Engineer: This site asks a binder to cover small hydrophobic patches while satisfying the charged side chains and exposed backbone around them. It lies on an excisionase-family DNA binding domain from Bacillota, and the binder is an antibody Fv.

The target sequence is: MDDEILTVAQAAAYLKVSDKTVLKWIKNDKLVASLVGRIYRIKLSDINDYLAANSNGKKGVKSK

The starting design is: VH: QVQLVQSGAEVKKPGASVKVSCKASGYNFIFRSIHWVRQAPGQGLEWMGYIFPLVSLAKYNEKFKGKATMTSDTSASTAYMELSSLRSDDTAVYYCARALNEEHLYFGYWGQGTTVTVSS VL: DIVMTQSPSTLSASVGDRVTITCKASQSIESYLAWYQQKPGKAPKLLISDASSLQSGVPSRFSGSGSGTEFTLTISSLQPDDFATYFCQQYFSERLTFGQGTKLEIK

Predicted starting complex, target first:
Amino acid sequence: MDDEILTVAQAAAYLKVSDKTVLKWIKNDKLVASLVGRIYRIKLSDINDYLAANSNGKKGVKSK
Amino acid sequence: QVQLVQSGAEVKKPGASVKVSCKASGYNFIFRSIHWVRQAPGQGLEWMGYIFPLVSLAKYNEKFKGKATMTSDTSASTAYMELSSLRSDDTAVYYCARALNEEHLYFGYWGQGTTVTVSS
Amino acid sequence: DIVMTQSPSTLSASVGDRVTITCKASQSIESYLAWYQQKPGKAPKLLISDASSLQSGVPSRFSGSGSGTEFTLTISSLQPDDFATYFCQQYFSERLTFGQGTKLEIK
Repeated sequence: MDDEILTVAQAAAYLKVSDKTVLKWIKNDKLVASLVGRIYRIKLSDINDYLAANSNGKKGVKSK
Repeated sequence: QVQLVQSGAEVKKPGASVKVSCKASGYNFIFRSIHWVRQAPGQGLEWMGYIFPLVSLAKYNEKFKGKATMTSDTSASTAYMELSSLRSDDTAVYYCARALNEEHLYFGYWGQGTTVTVSS
Repeated sequence: DIVMTQSPSTLSASVGDRVTITCKASQSIESYLAWYQQKPGKAPKLLISDASSLQSGVPSRFSGSGSGTEFTLTISSLQPDDFATYFCQQYFSERLTFGQGTKLEIK
């Protein structure tokens, strides 16, 4: 399965959270990532799976 | 074939600005960072930062914050780097580059370089 | 920043010589090191990744070795086409840094 790969900063921007938040999720085993050198690599599918797993199950009000 | 084609050479006076373009082809533009690397005359290579088009995220080498602005235009598959308040020591060749693969940040694809000359 | 220091700055050698260029990192970068060749007026060309993995199309007379903080690029039998400047680059951290370069002069 081909998948797009993001850094912590890129994932943080995608999720609209801080870099520290993404790092905390990785270190607490909430978000799957691979460490390559000193750089975390996060699959876009794993980011989207994390979002789905933390959904309240309702369709929200459409945002702009 | 991945290709990066840069805009042509520029001659500027101190205080002006310049915007260098890097048109990408042969891959899905939004999912890959475009990095910028400068080389002053007779000098080595210096990493400046990148633009990640998917979310318009720019990351800068601290040395170039306030000097360089990195952007992209997804519809044109083009990355840009603007240098402001040009000084003579901004004279350099500026390269855009893309990593060979996404997991490791070594550059298999390079633009041909854009010479920016700043002279009074 | 991880400082990459190359030696020598300039190296003069004859066709057929075995030459070695050294790159030292200010801290361990494991094997996350690349080597580039750059000829005048041209963009850098990737030669070696992962300290020792030769890129496709690069002549087999080029080799790389090392890990941790010390790395070498070796040309086993220098050819006229090898006149160029050589750079190492670490990619252990996202704050990428290059060595200052080694200019290889033939003769």

How do the two fit together?

Analyst: Every complex here is a computed model, and every binding outcome is predicted from such models rather than measured. Residues are numbered sequentially along each chain, not by an antibody scheme. The heavy chain's CDR-H2 covers a helical target face bearing A9, Q10, A13 and Y14. CDR-H1 reaches target E4 and L44, and CDR-H3 meets target I5 and R41. The light chain lies along the target strand and loop from V36 to I39. Each variant is compared with the current lead, initially the starting design.

Engineer: What does heavy Y50F do in CDR-H2?

Analyst: The modelled interaction gets weaker. The tyrosine only grazes target T7, A9 and Q10, and the phenylalanine variant cannot be placed reliably. Since the mutation removes just a hydroxyl, that group may matter more than the faint contacts suggest.

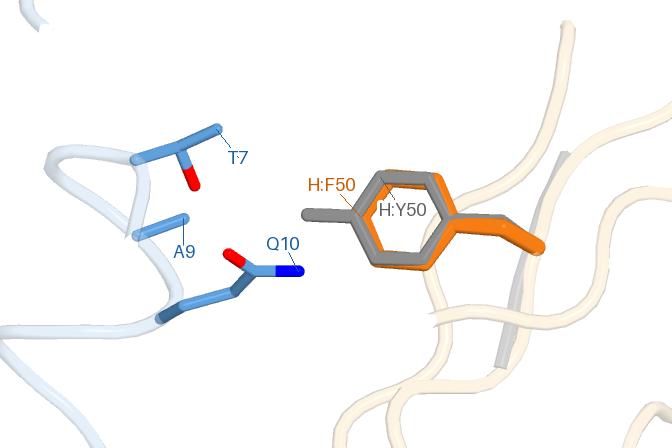
Heavy Y50F, with the old side chain in gray, the new one in orange, and target T7, A9 and Q10 in blue. Throughout, dashed lines are the polar contacts of just the one model drawn; the discussion ignores those that don't recur across predictions.

Engineer: And light F92Y, in CDR-L3?

Analyst: Predicted binding stays about the same. Either ring rests against target G37 and R38, and the backbone hydrogen bond to the R38 main chain persists. Heavy Y50 also settles against target Q10, with no evident benefit. The added hydroxyl seems tolerated, but the current lead keeps phenylalanine.

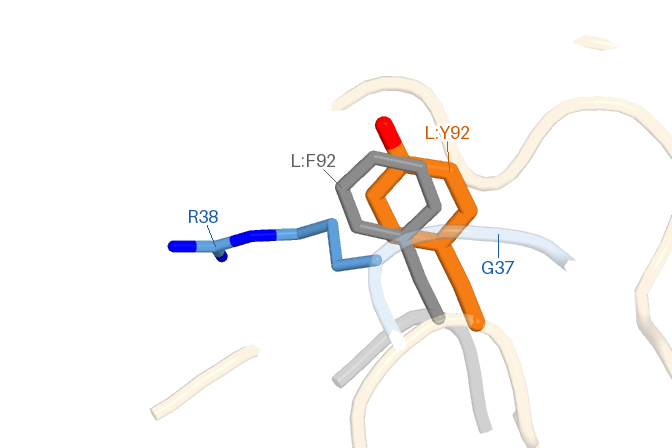
Light F92Y beside target G37 and R38.

Engineer: How does heavy F52M fare in CDR-H2?

Analyst: It is computed to be unfavorable. Phenylalanine lies against target L6 and Q10, where a loop leads into the helix. The methionine variant has no dependable pose, so I can only infer that a flexible chain is a poor substitute for the flat ring.

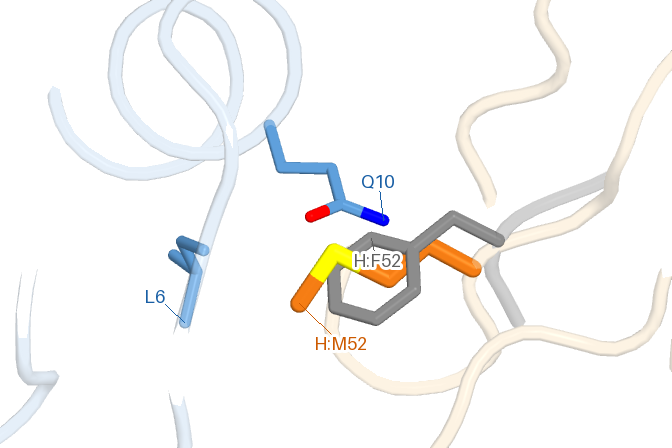
Heavy F52M with target L6 and Q10.

Engineer: What about heavy F52Y at the same position?

Analyst: The modelled interaction weakens here too, and the new contacts are uncertain. Tyrosine keeps the ring, so aromatic character alone is apparently insufficient. The space by target L6 and Q10 may lack room or a partner for a hydroxyl.

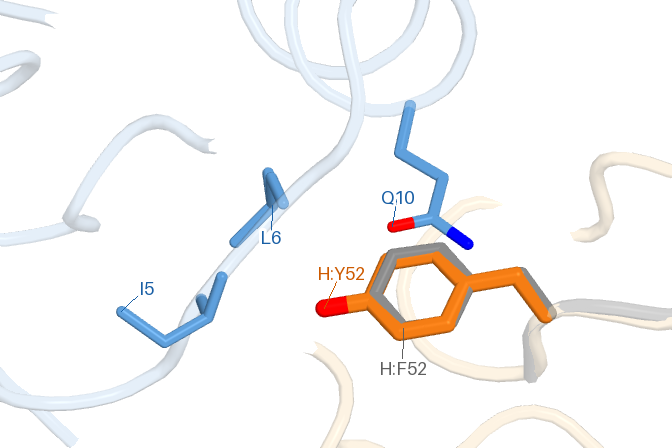
Heavy F52Y near target I5, L6 and Q10.

Engineer: Further along CDR-H2, what comes of heavy L57M?

Analyst: It is computed to be roughly neutral. Methionine covers target A9, Q10 and A13 just as leucine does, and heavy Y50 gains contact with Q10. Alanines offer a shallow nonpolar surface, which plausibly accepts either chain. Leucine stays.

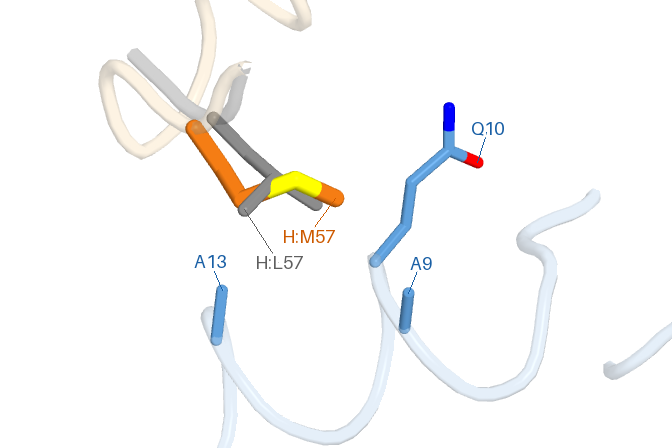
Heavy L57M alongside target A9, Q10 and A13.

Engineer: And heavy L57I, which moves the branch point?

Analyst: Again the modelled interaction hardly changes. Isoleucine keeps target Q10 and A13 but loses A9, while heavy Y50 picks up target Q10 and light E94 picks up target T7. These shifts may offset one another, and the mutation is not carried forward.

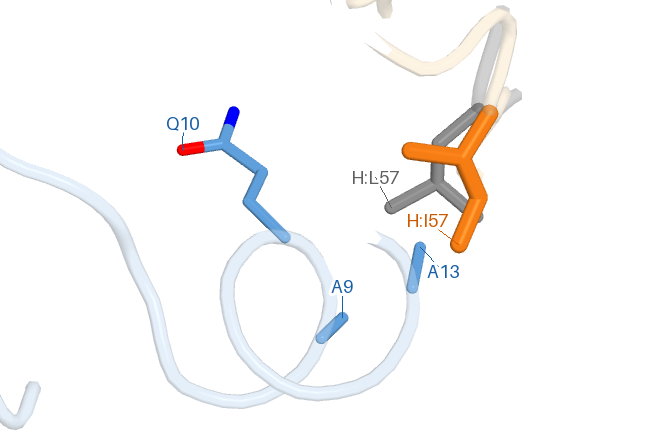
Heavy L57I with target A9, Q10 and A13.

Engineer: What happens with heavy L57W?

Analyst: The modelled interaction gets weaker. Leucine's fit over target A9, Q10 and A13 gives way to an arrangement too uncertain to interpret. With methionine and isoleucine both tolerated, the bulk of the rigid indole is a reasonable suspect.

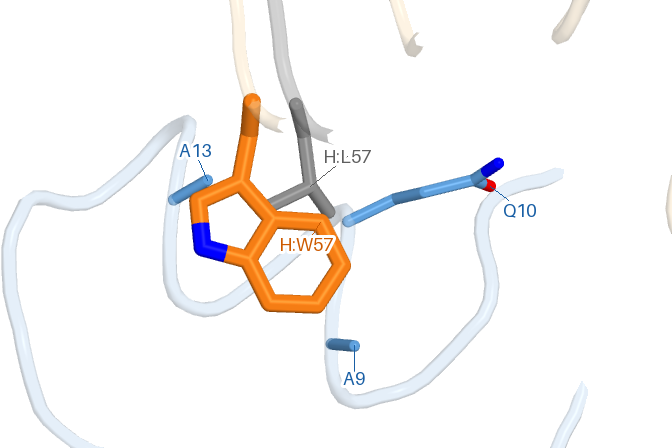
Heavy L57W near target A9, Q10 and A13.

Engineer: Back in CDR-L3, how does light F92E do?

Analyst: The mutation is computed to be unfavorable. Glutamate could in principle pair with target R38, but no trustworthy pose supports that. Phenylalanine and tyrosine both cover target G37 and R38, which suggests that this position benefits more from a broad ring than from a charge.

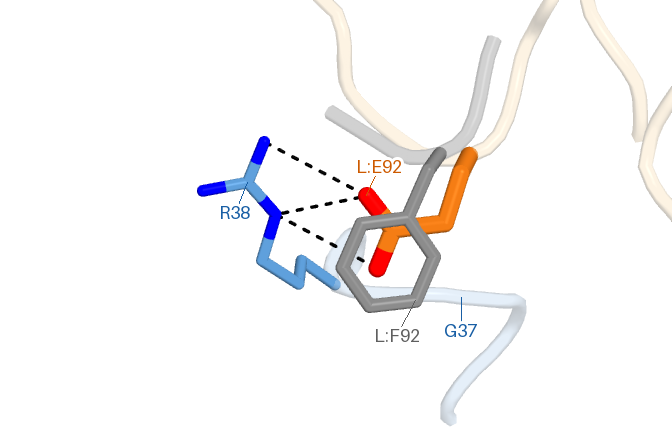
Light F92E next to target G37 and R38.

Engineer: What is the result for heavy Y50H?

Analyst: Predicted binding is weaker, so the starting design remains the current lead. The model cannot settle where this variant sits. Histidine is polar but shorter than tyrosine, so both it and phenylalanine may fail to put a polar group within reach of the target surface around Q10.

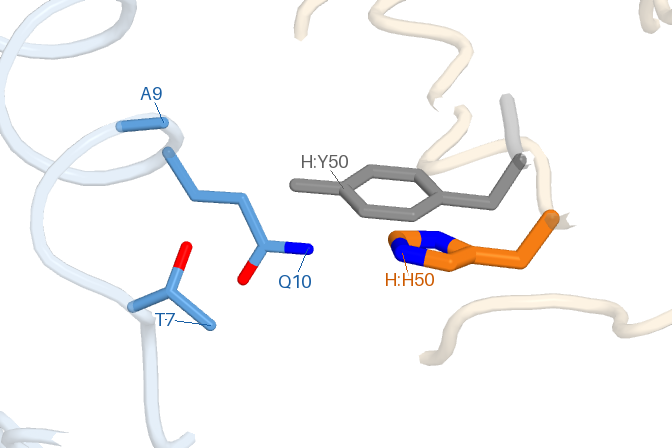
Heavy Y50H with target T7, A9 and Q10.

Engineer: In CDR-H3, what does heavy E102Q do?

Analyst: The modelled interaction gets much stronger, and this variant becomes the current lead. Glutamate touches target I5 and hydrogen bonds through its own backbone to target R41. Glutamine retains both contacts and adds hydrogen bonds to target E4 and the backbone of I5. Its amide can donate hydrogen bonds, which a carboxylate cannot. Removing a negative charge near target D3 and E4 probably relieves repulsion as well.

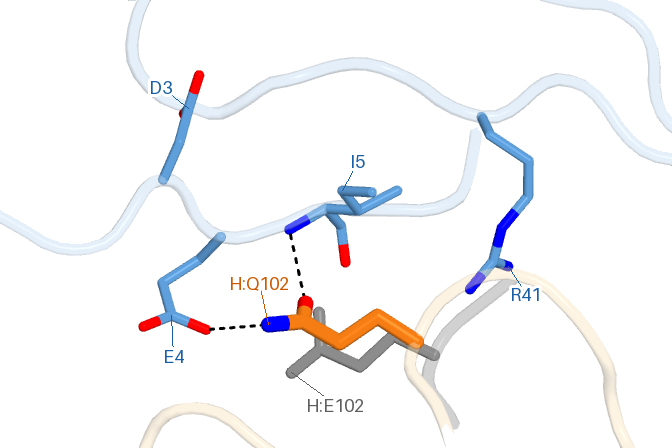
Heavy E102Q among target D3, E4, I5 and R41.

Engineer: How about light S93D, in CDR-L3?

Analyst: It is computed to be favorable and joins heavy E102Q in the current lead. Serine only brushes target R38 and I39, whereas aspartate forms a salt bridge with R38, the likely source of the gain. Unlike light F92E, this mutation supplies an acid while leaving the neighboring ring in place.

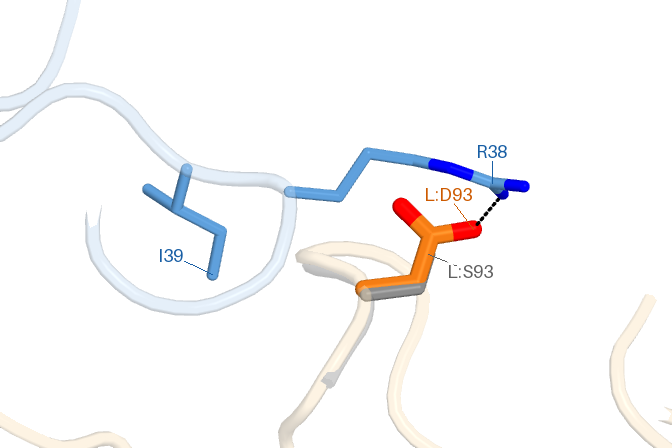
Light S93D beside target R38 and I39.

Engineer: With those two mutations present, what does heavy L57W do?

Analyst: The modelled interaction becomes much weaker. Tryptophan lies on target A9 and A13 but gives up leucine's contact with Q10, and heavy K59 loses target A9. New packing appears elsewhere, with heavy Y50 on target Q10, light D93 on target R38 and light E94 on target T7, yet it does not compensate. The large ring may shift how the binder sits on the helix.

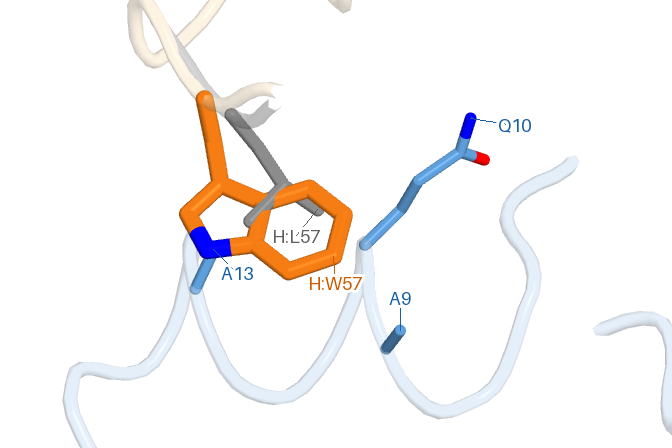
Heavy L57W against target A9, Q10 and A13.

Engineer: In CDR-L1, what comes of light Y32L?

Analyst: The modelled interaction strengthens, and the current lead takes on this mutation too. Tyrosine contacts target V36 and G37 and hydrogen bonds to the G37 backbone, while leucine touches only V36. An aliphatic chain is a reasonable partner for valine, but the contacts alone do not explain the gain.

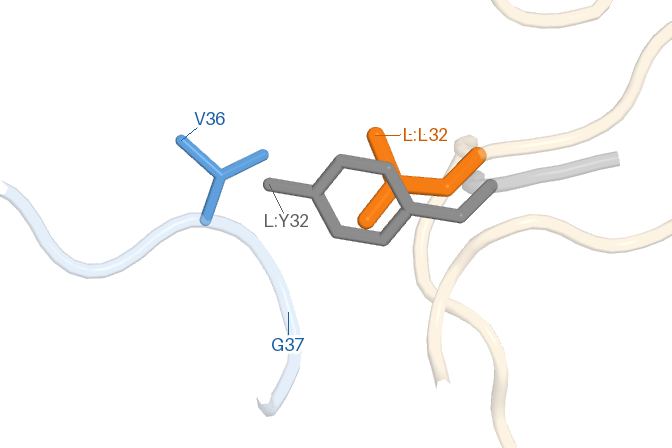
Light Y32L with target V36 and G37.

Engineer: What does heavy F52K give?

Analyst: It is computed to be strongly unfavorable. The ring that covers target L6 and Q10 is gone, and no reliable pose emerges. Burying a charge beside leucine would be costly. Together with the methionine and tyrosine variants, this points to a preference for a wholly nonpolar ring.

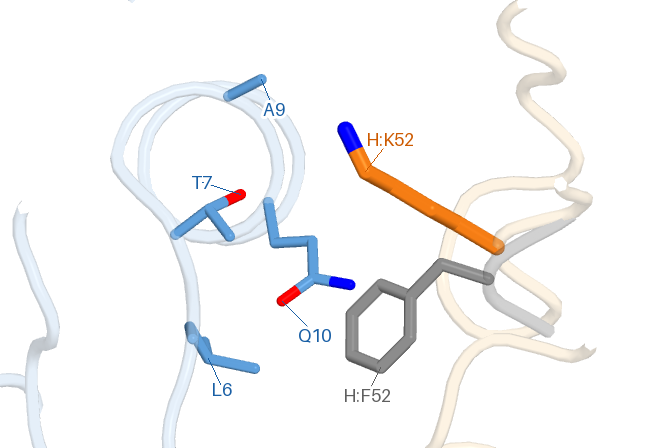
Heavy F52K near target L6, T7, A9 and Q10.

Engineer: And heavy F31H, in CDR-H1?

Analyst: Predicted binding gets weaker. In the current lead, phenylalanine rests against target E4. Histidine keeps that contact and adds a hydrogen bond to it, so the contacts do not account for the loss. Perhaps the new bond fails to repay the cost of stripping water from two polar groups.

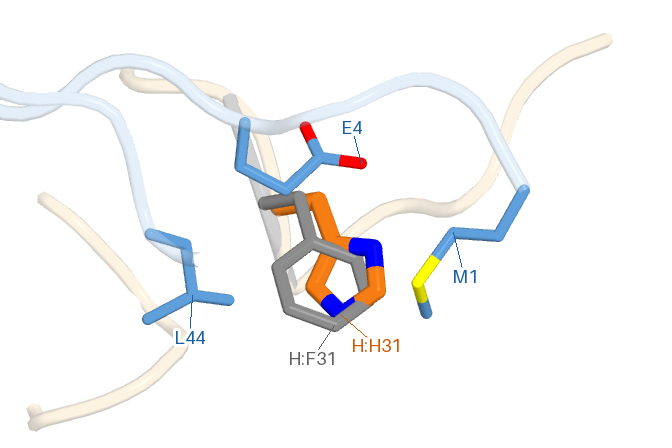
Heavy F31H with target M1, E4 and L44.

Engineer: How does light E94V fare in CDR-L3?

Analyst: This one is computed to be unfavorable. Both side chains lie against target I39, but the variant loses a hydrogen bond that heavy Y50 makes to target Q10 in the current lead. The effect may therefore be indirect, with the glutamate helping to position the heavy chain's contacts.

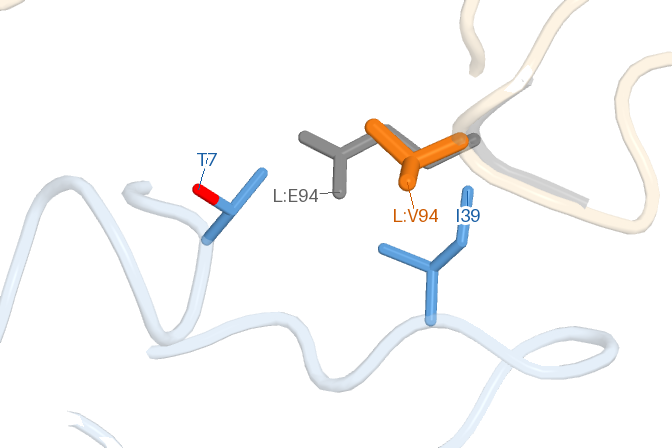
Light E94V alongside target T7 and I39.

Engineer: What about its neighbor, light D93E?

Analyst: The modelled interaction is essentially unchanged. Glutamate preserves both the packing and the salt bridge with target R38. Arginine's flexible side chain can presumably meet an acid of either length. The current lead keeps aspartate.

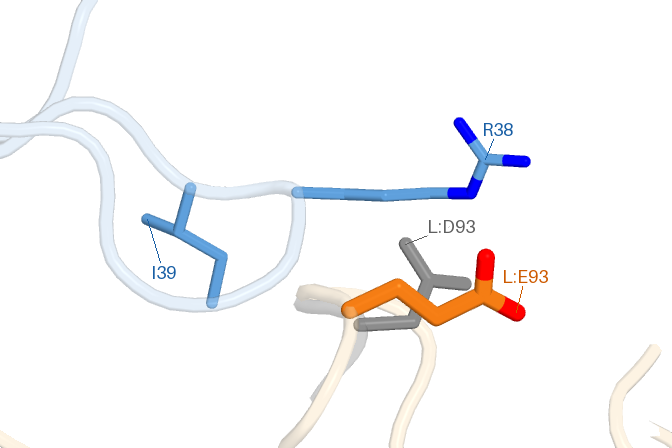
Light D93E next to target R38 and I39.

Engineer: In CDR-H3, what does heavy E103I do?

Analyst: It is computed to make little difference, so glutamate stays. In the current lead, that residue makes only glancing contact with target I5 and R41. Isoleucine nestles against target I5 and V36, and its backbone hydrogen bonds to R41. Why these added contacts bring no predicted gain is unclear.

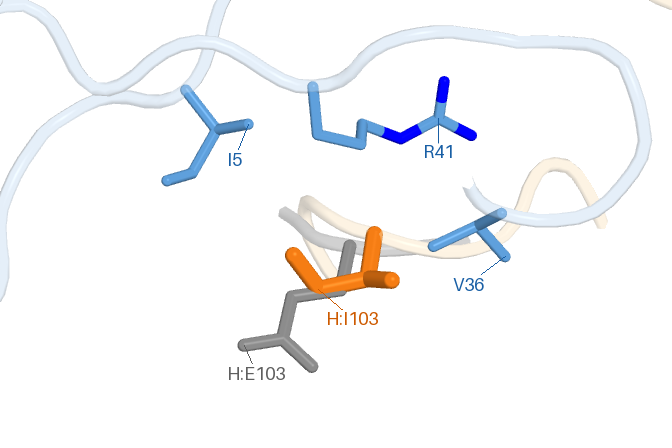
Heavy E103I among target I5, V36 and R41.

Engineer: Which design ranks highest overall?

Analyst: It is heavy E102Q + light S93D + light Y32L. Its modelled interaction is much stronger than that of the starting design, and its interface is predicted with confidence.

Its sequence is: VH: QVQLVQSGAEVKKPGASVKVSCKASGYNFIFRSIHWVRQAPGQGLEWMGYIFPLVSLAKYNEKFKGKATMTSDTSASTAYMELSSLRSDDTAVYYCARALNQEHLYFGYWGQGTTVTVSS VL: DIVMTQSPSTLSASVGDRVTITCKASQSIESLLAWYQQKPGKAPKLLISDASSLQSGVPSRFSGSGSGTEFTLTISSLQPDDFATYFCQQYFDERLTFGQGTKLEIK

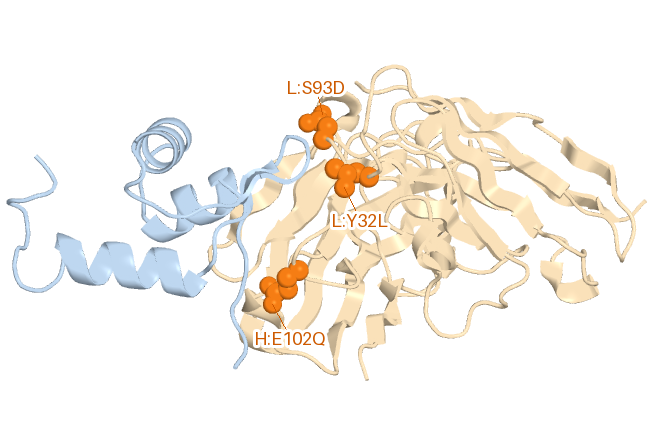
The whole final complex, with the target in pale blue, the binder in pale orange, and side chains that differ from the start as orange spheres.

Engineer: So what does this target want from a binder?

Analyst: The predictions favor a neutral hydrogen bond donor at heavy 102, where glutamine engages target E4 and the I5 backbone. Around target R38, they favor an aromatic ring at light 92 and an acid of either length at light 93. Leucine is preferred to tyrosine at light 32, against target V36, and glutamate to valine at light 94, against target I39.

On the helix, they favor heavy Y50 hydrogen bonding to target Q10, heavy F52 covering target L6 and Q10, and a medium-sized nonpolar chain at heavy 57. Heavy S33, L54, V55 and K59 also contact that face, although no variant tests them.

The changes to avoid most are lysine at heavy 52 and tryptophan at heavy 57. The models also disfavor methionine or tyrosine at heavy 52, phenylalanine or histidine at heavy 50, histidine at heavy 31, and glutamate at light 92 or heavy 102. Extra contacts alone do not ensure stronger predicted binding on this surface.